Q: The target is a response regulator receiver protein from Desulfovibrionales, and the binder is an antibody Fv. Structures and binding changes alike are computed here, and no measurement has confirmed the direction of any change. Residues are numbered sequentially along each chain.
Target: MLVVDDEQDFVETLVKRMERRGFKVTGVGSGQEALLLLGKEHFDVIILDVMMPGMDGIETLREIKLAWPKIQVILLSGHGGEEMGIRGMAYGAYAYLLKPVALKTIVETAYTAFEEAGVR
Starting design, the first template: VH: QVQLQQSGAELMKPGASVKISCKATGYTFTNYFIEWVKQRPGHGLEWIGEIDAGYGYTNYNEKFKGKATFTADTSSNTAYMQLSSLTSEDSAVYYCARNDYHEGRGLDYWGQGTSVTVSS VL: DIKMTQSPSSMYASLGERVTITCKASQDIKVGLSWFQQKPGKSPKTLIYRASNLADGVPSRFSGSGSGQDYSLTISSLEYEDMGIYYCLQIYRHPATFGSGTKLEIK

Predicted complex (target, then binder):
């Protein structure tokens, strides 16, 4: 599982909490870094922040779904990014979650996303 | 079977507007984008932009902003493109095509084309 | 905008010959390339998606290859029905952009 968010403390915390639940998790701080990593490693599920500096999450989603259409992408959308979260669903996102979001919701959504990716 | 049926040929005066329809059958209209493409004799093919039939999200080639406007009617499974302020440069064949971002198949089915002729 | 340079612009080939058409992108398009066939007076027909995947109902004599900036379409054994104009399209970045086309004629 890959976590993509420019908020480093959020990424580090989420990675640790997801690892405690048995996920193999990698965290990165940008869409560009995520795309470079996807060229080198396999991931089934990505948690992707929509509102990032530089390359935004919708552009990142589009590139992921083009190159790796079987990867399930869960979008995280802030208050100002709700419309962009909805747009992400149109470009093939599995789900979008409105920040602030409880860890339990992220975990449950990740489990169902793994099922849809044909993992397990 | 998937079909995209476009409206018939149009003969238009300069400065007028025209609305081209693209009726979808044989699939779930709201799950796909409709792409719009312009073809002029001797000038090849140009991407005008796209609309998500479900959410109504639009994305335009900057070259066609202000010229083209997309809408979709989910009750009739029909996408529309309106061209405004027509000039002789708008004389072309216009295609709609279905795009599947979820499976990454790109433009997989095409309409038959609509000829627009702008008289001088 | 990503420029697609397609070659050749036209060609003649004999029945049963192996035919190759190329597209070069002005930057890396991550296999986000499709190939289309258009016959006179007809709409385009998709042949290949994501550089190398054969579209449904397309004969197996068609194949695509490439990555990065360089892509090709191959017809392993040319048939009469393969006459027409072939286009490449990149959909990796908006605006999507087409090659200028390759007219294929049979001797």
């Amino acid at each position: 599982m890959l976590v993509v968010d420019d908020e480093q403390d959020f990424v580090e915390t989420l990675v640790k909490r997801m690892e405690r639940r048995g996920f193999k998790v990698t965290g990165v701080g940008s869409g560009q870094e995520a795309l470079l990593l996807l060229g080198k490693e396999h991931f089934d599920v990505i948690i992707l922040d929509v509102m990032m500096p530089g390359m935004d999450g919708i552009e990142t989603l589009r590139e992921i779904k083009l190159a790796w259409p079987k990867i399930q992408v869960i979008l995280l959308s802030g208050h100002g990014g709700e419309e962009m979260g909805i747009r992400g669903m149109a470009y093939g996102a599995y789900a979008y979650l409105l920040k602030p979001v409880a860890l339990k919701t992220i975990v449950e959504t990740a489990y169902t996303a793994f099922e849809e990716a044909g993992v397990r | 079977q998937v079909q995209l049926q476009q409206s018939g040929a149009e003969l238009m005066k300069p400065g007028a507007s025209v609305k081209i329809s693209c009726k979808a059958t044989g699939y779930t209209f709201t799950n796909y984008f409709i792409e719009w493409v312009k073809q002029r004799p001797g000038h090849g093919l140009e991407w005008i932009g796209e609309i998500d039939a479900g959410y109504g999200y639009t994305n335009y080639n900057e070259k066609f902003k202000g010229k083209a406007t997309f809408t979709a009617d989910t009750s009739s499974n029909t996408a529309y493109m309106q061209l405004s302020s027509l000039t002789s440069e708008d004389s072309a064949v216009y295609y709609c095509a279905r795009n599947d971002y979820h499976e990454g198949r790109g433009l997989d089915y095409w309409g038959q084309g609509t000829s627009v002729t702008v008289s001088s | 905008d990503i420029k697609m340079t397609q070659s050749p612009s036209s060609m003649y080939a004999s029945l049963g010959e192996r035919v190759t058409i190329t597209c070069k992108a002005s930057q890396d398009i991550k296999v986000g390339l499709s190939w289309f066939q258009q016959k006179p007076g007809k709409s385009p027909k998709t042949l290949i998606y994501r550089a190398s995947n054969l579209a449904d109902g397309v004969p197996s004599r068609f194949s695509g290859s490439g990555s990065g900036q360089d892509y090709s379409l191959t017809i392993s054994s040319l048939e009469y029905e393969d006459m027409g104009i072939y286009y490449c399209l990149q959909i990796y970045r908006h605006p999507a952009t087409f090659g200028s086309g390759t007219k294929l004629e049979i001797k």
Take a mutant with three replacements: G56L in CDR-H2 and H102N in CDR-H3 of the heavy chain, and H94F in CDR-L3 of the light chain. How does it compare with the template in binding?

A: With heavy G56L, heavy H102N and light H94F together, it is predicted to bind better than the template. Heavy H102 packs on the target's G92, whereas N102 hydrogen-bonds to target K65 through both backbone and side chain. Light H94 hydrogen-bonds to target R62; F94 gives that up but packs on both R62 and Y91 of the target. Heavy position 56 has no steady target contact before or after. An aromatic ring against target Y91 plausibly helps, but the three effects can't be separated. All three replacements enter the template.

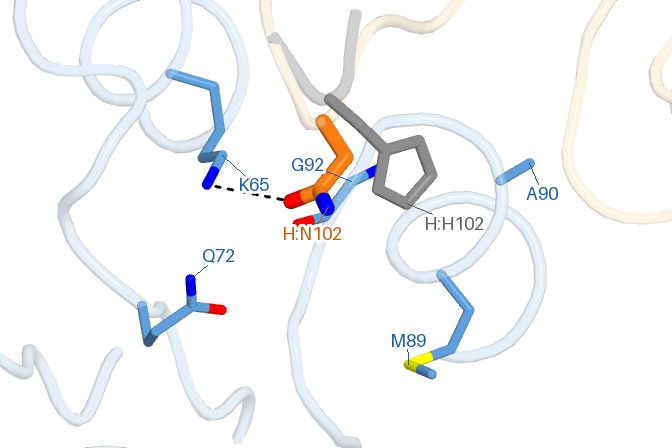
Close-up of heavy H102N near target K65, Q72, M89, A90 and G92, with the old side chain gray, the new one orange and the target's residues blue. Only one of the repeated predictions is pictured each time, with dashes for its possible hydrogen bonds; the discussion ignores those that don't recur across predictions.

Q: Next, heavy D52S in CDR-H2 with heavy E103D in CDR-H3. How is the favourability of binding affected?

A: For heavy D52S plus E103D, it is predicted to go up, and by a large margin. Heavy D52 packs on the target's A90, while the smaller S52 only grazes it. Heavy residue 103 stays acidic and lies at the edge of target P69 in either form. Removing a charge beside nonpolar A90 may help, but the contacts explain little of so large a gain, and the pair was not split. Both replacements join the template.

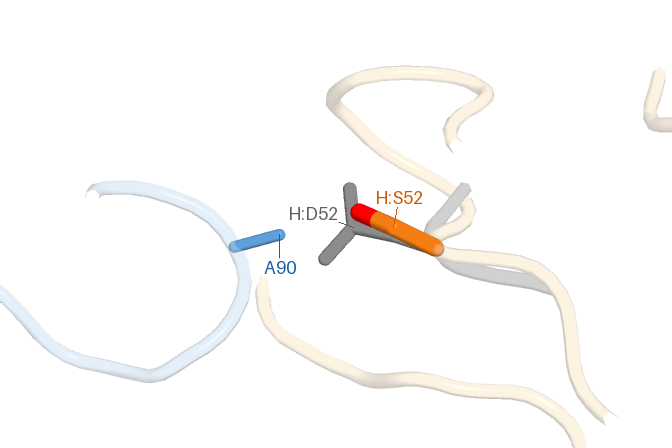
Close-up of heavy D52S near target A90.

Q: Does light R93W, in CDR-L3, tend to improve or spoil binding?

A: Light R93W seems to do neither: predicted binding is about the same. R93 forms a salt bridge with the target's E63. W93 cannot, and has only a slight touch on target E59. Elsewhere, heavy Y55 adds packing on target I86, heavy N102 adds a backbone hydrogen bond to target K65, and light K30 packs on target E63. These gains may offset the lost charge pairing. The template keeps R93.

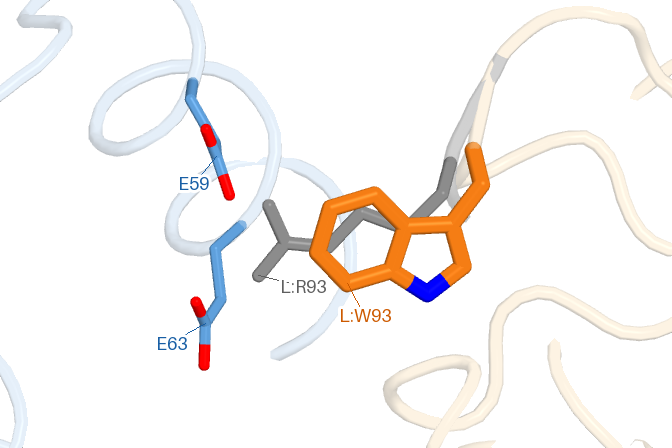
Close-up of light R93W near target E59 and E63.

Q: How would binding shift if the binder took on heavy E50R in CDR-H2, heavy N102T in CDR-H3 and light G32N in CDR-L1?

A: With heavy E50R, heavy N102T and light G32N, it would probably weaken greatly, by prediction. In the template, heavy E50 hydrogen-bonds to the target's Y91, heavy N102 hydrogen-bonds to target K65 and R120 and packs on G92, and light G32 lies near target L66 with little contact. The mutant's modelled placement is too uncertain to read new contacts from. E50R does reverse a charge at a position that holds a hydrogen bond, a plausible source of trouble, but no single replacement can be blamed. The template is unchanged.

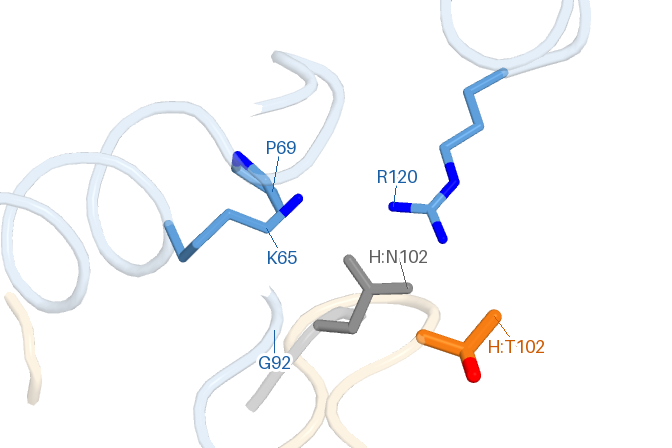
Close-up of heavy N102T, laid onto the earlier design's pose, near target K65, P69, G92 and R120.

Q: Light F94W swaps one aromatic residue for a larger one in CDR-L3. How does that mutant compare with the template?

A: The light F94W mutant is predicted to bind worse. W94 still packs on the target's R62 and Y91, just as F94 does. Around it, contacts with target L66 are reshuffled: light R50 and Y92 lose theirs, while heavy Y101 and light I91 gain some. The larger ring may fit less comfortably, though the contacts alone don't settle it. F94 stays in the template.

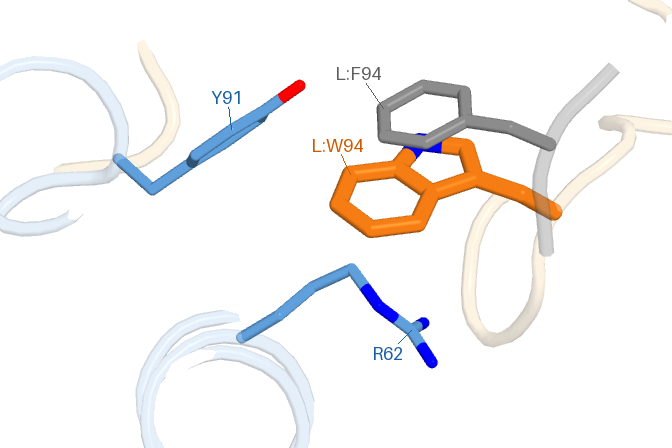
Close-up of light F94W near target R62 and Y91.

Q: What happens to the favourability of binding with heavy A53R in CDR-H2 and light F94Q in CDR-L3?

A: With heavy A53R and light F94Q, it is predicted to go down sharply. Heavy residue 53 makes no steady target contact as alanine or arginine. Light Q94 still packs on the target's R62 but loses Y91, which is consistent with a polar, non-aromatic side chain being a poor substitute for phenylalanine. Two hydrogen bonds also vanish, from heavy N59 to target Y91 and from heavy N102 to target K65. The pair was tried together, so the blame stays shared, and the template keeps A53 and F94.

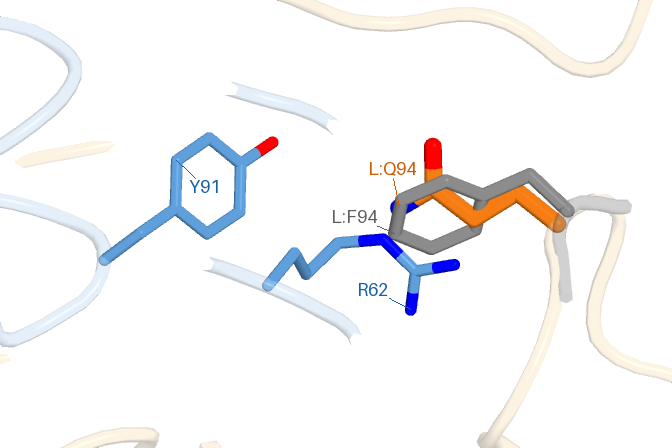
Close-up of light F94Q near target R62 and Y91, with the old binder laid onto the new pose.

Q: Consider heavy N102L in CDR-H3, light K30E in CDR-L1 and light F94D in CDR-L3. Do they tend to improve or spoil binding?

A: Together, heavy N102L, light K30E and light F94D tend to spoil it, according to the prediction. Heavy L102 lacks the polar group that lets N102 hydrogen-bond to the target's K65 and R120, and only skims K65, P69 and G92. Light D94 gains a salt bridge with target R62 but loses the packing on Y91. Light residue 30 has only slight contact either way, moving from target E63 and L66 to A67. The new salt bridge evidently doesn't make up for the other changes, whose shares are unknown. None is kept.

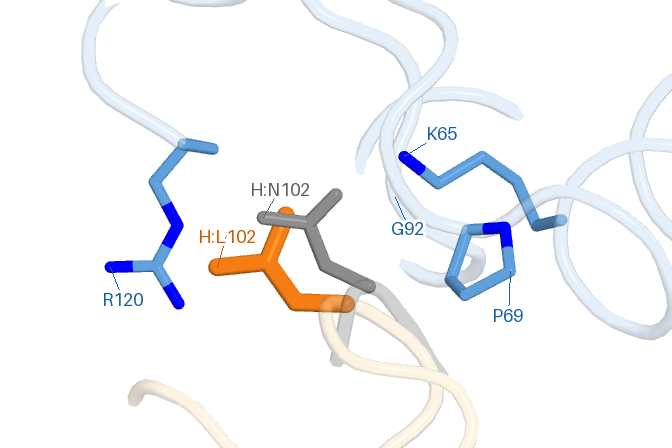
Close-up of heavy N102L near target K65, P69, G92 and R120.

Q: How would binding shift with heavy G104P, in CDR-H3?

A: With heavy G104P it would probably strengthen. G104 has only a glancing contact with the target's P69, whereas P104 packs on target L66, and heavy N102 adds a backbone hydrogen bond to target K65. Light R93 now sits near target R62, a like charge that should be mildly unfavourable. Since this replacement stands alone, the predicted gain belongs to it, plausibly through nonpolar contact with L66. P104 enters the template.

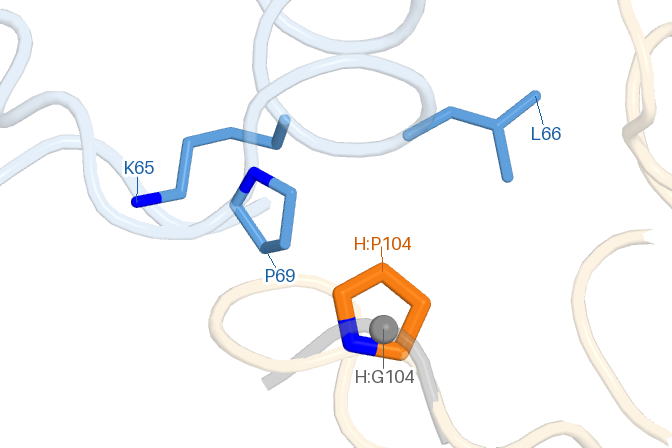
Close-up of heavy G104P near target K65, L66 and P69.

Q: Heavy Y32F in CDR-H1 and heavy A53P in CDR-H2 come next. How does this mutant compare with the template?

A: With heavy Y32F and A53P, it is predicted to bind comparably. Neither position has a steady target contact before or after, which fits the flat result. Heavy Y57 gains packing on the target's A90, while light Y92 loses its packing on target L66. The template keeps Y32 and A53.

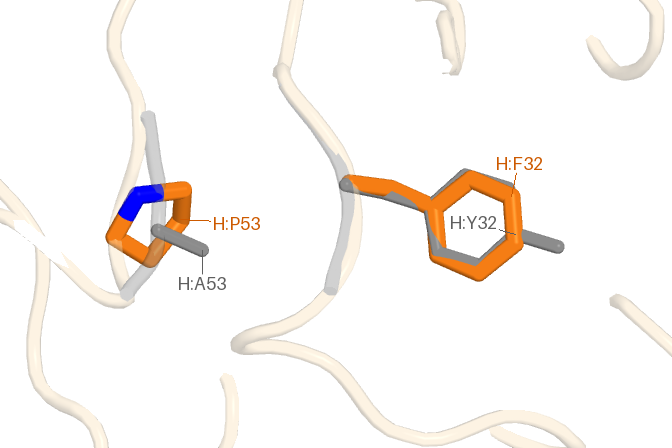
Close-up of heavy Y32F and A53P, with no target residue close enough to be drawn.

Q: How is the favourability of binding affected by heavy N102I and light R93Q, both in CDR3 loops?

A: For heavy N102I with light R93Q, it is predicted to go down. Heavy N102 hydrogen-bonds to the target's K65 and R120 through backbone and side chain alike. I102 packs on target G92 and R120 but makes none of those hydrogen bonds. Light Q93 removes the like charge near target R62, yet that does not rescue the mutant. Losing the polar side chain at 102 is a likely cause, though the two were not separated. The template stays as it was.

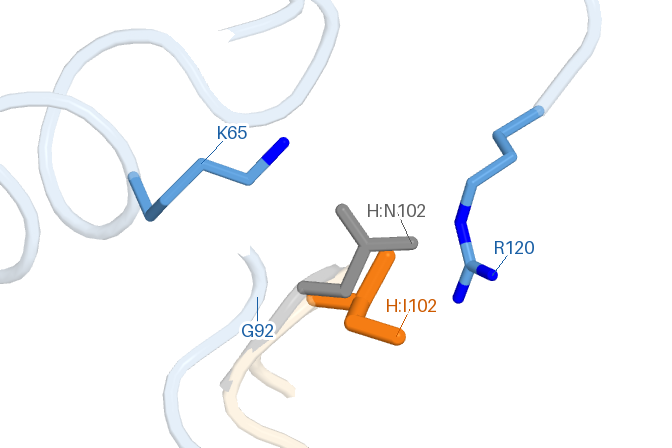
Close-up of heavy N102I near target K65, G92 and R120.

Q: Would heavy Y55D in CDR-H2, with light R93K and light F94E in CDR-L3, tend to improve or spoil binding?

A: Heavy Y55D, light R93K and light F94E are predicted to spoil it badly. Heavy Y55 packs on the target's I86, M89 and A90; D55 keeps only I86. Light E94 loses packing on target Y91 and barely reaches R62. Light K93 does form a salt bridge with target E63, but that falls well short of compensating. Putting acids where two aromatic rings sat on largely nonpolar surface is a reasonable explanation, with the shares unknown. All three are dropped.

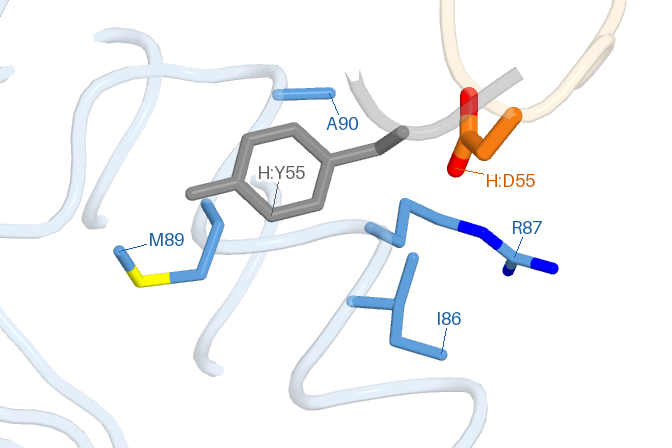
Close-up of heavy Y55D near target I86, R87, M89 and A90.

Q: How would binding shift with heavy Y101N, in CDR-H3?

A: With heavy Y101N it would likely weaken. Y101 packs on the target's Y91. N101 instead hydrogen-bonds to the backbone of target A90, and the neighbouring heavy N102 loses its contacts with target K65. Some packing appears elsewhere, including heavy D103 on target P69, but not enough to compensate. As this is a lone replacement, the predicted loss is its own, probably because asparagine has no ring to set against Y91. Y101 remains.

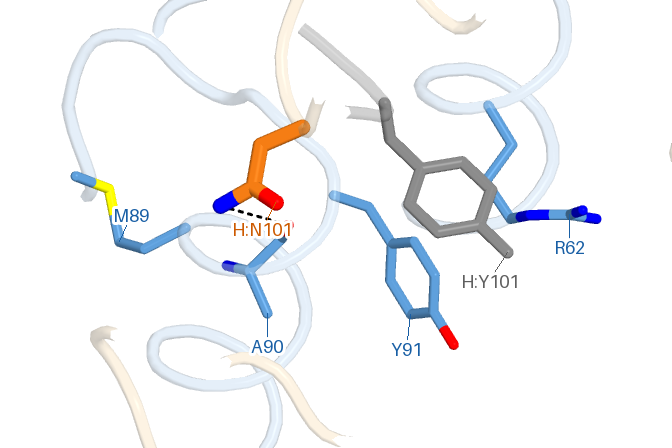
Close-up of heavy Y101N near target R62, M89, A90 and Y91.

Q: Light A96Y puts a large aromatic residue in CDR-L3. How does the mutant compare with the template?

A: The light A96Y mutant is predicted to bind comparably. A96 has no steady target contact, while Y96 hydrogen-bonds to the target's R62. In exchange, heavy N102 loses its packing on target K65 and G92 and its backbone hydrogen bond to R120. Gain and loss may roughly cancel. The template keeps A96.

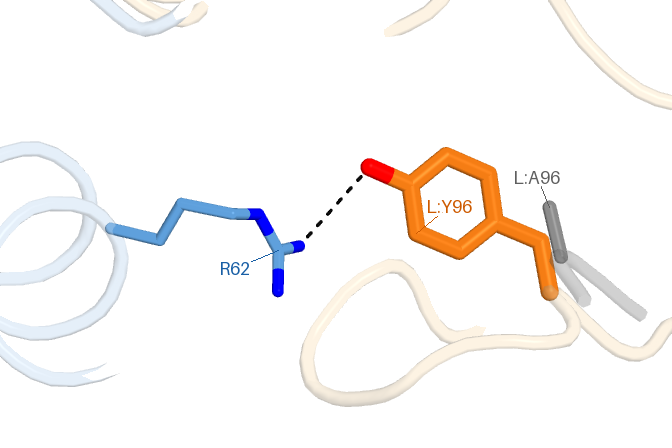
Close-up of light A96Y near target R62.

Q: What do heavy Y57K in CDR-H2, light K30R in CDR-L1 and light Y92S in CDR-L3 do to the favourability of binding?

A: Heavy Y57K, light K30R and light Y92S together are predicted to lower it. Heavy K57 gains a salt bridge with the target's E83 but loses the packing on Y91. Light R30 forms a salt bridge with target E63. Light S92 keeps its backbone hydrogen bond to target R62 but loses all contact with E63 and L66. Two new charge pairs thus fail to offset the rest, perhaps because two aromatic side chains are gone. The template is unchanged.

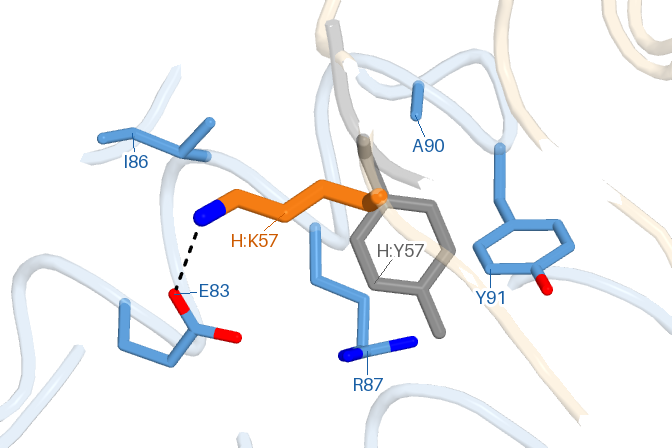
Close-up of heavy Y57K near target E83, I86, R87, A90 and Y91.

Q: Do heavy Y55F in CDR-H2 and heavy P104G in CDR-H3 tend to improve or spoil binding?

A: Heavy Y55F with P104G tends to spoil it, by prediction. F55 still packs on the target's M89 and A90 but loses I86. G104 gives up the packing on target L66, and heavy N102 loses its backbone hydrogen bond to K65. P104G undoes a replacement that helped on its own, so it probably accounts for some of the loss; the effect of Y55F is unresolved. The template keeps Y55 and P104.

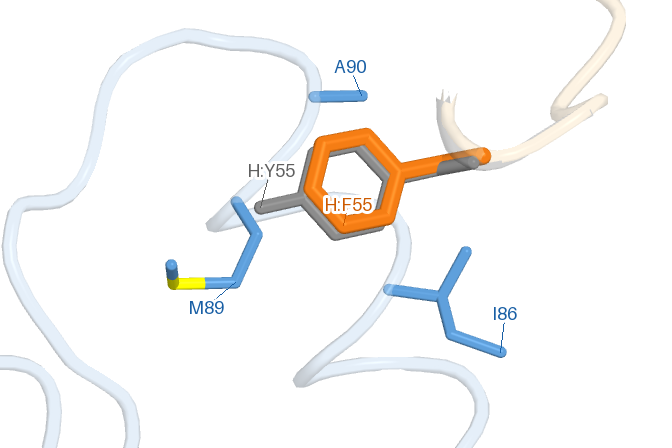
Close-up of heavy Y55F near target I86, M89 and A90.

Q: Which design stands as the overall best?

A: The template carrying heavy D52S, G56L, H102N, E103D and G104P with light H94F. It is predicted to bind far better than the starting design.
Best design: VH: QVQLQQSGAELMKPGASVKISCKATGYTFTNYFIEWVKQRPGHGLEWIGEISAGYLYTNYNEKFKGKATFTADTSSNTAYMQLSSLTSEDSAVYYCARNDYNDPRGLDYWGQGTSVTVSS VL: DIKMTQSPSSMYASLGERVTITCKASQDIKVGLSWFQQKPGKSPKTLIYRASNLADGVPSRFSGSGSGQDYSLTISSLEYEDMGIYYCLQIYRFPATFGSGTKLEIK

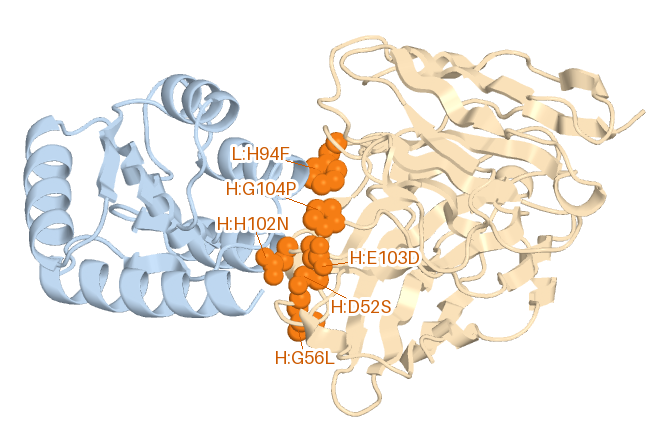
The whole final complex, with the target pale blue, the binder pale orange and the side chains that differ from the start as orange spheres.

Q: What does this target want from a binder?

A: The predictions favor aromatic side chains around the target's Y91. Heavy Y101 and light F94 have the clearest support, since replacing either alone weakens predicted binding. At light 94, tryptophan, glutamine, aspartate and glutamate all accompany losses, so phenylalanine is favored over both a larger ring and polar groups. Heavy Y55 and Y57 and light Y92 also look worth keeping, though they were changed only in company.

Heavy 102 favors asparagine, which can reach target K65 and R120; threonine, leucine and isoleucine all appear in weaker mutants, never alone. Heavy 104 favors proline against target L66. Heavy 52 may prefer a small, uncharged residue, but D52S came with E103D.

Light 93 looks tolerant, as tryptophan there changes little. Heavy E50 is best left alone, on thin evidence, while heavy F33 and N59 contact Y91 but were never varied.

What to avoid is trading aromatic packing for charge: new salt bridges with target R62, E63 or E83 appear in mutants that still lose.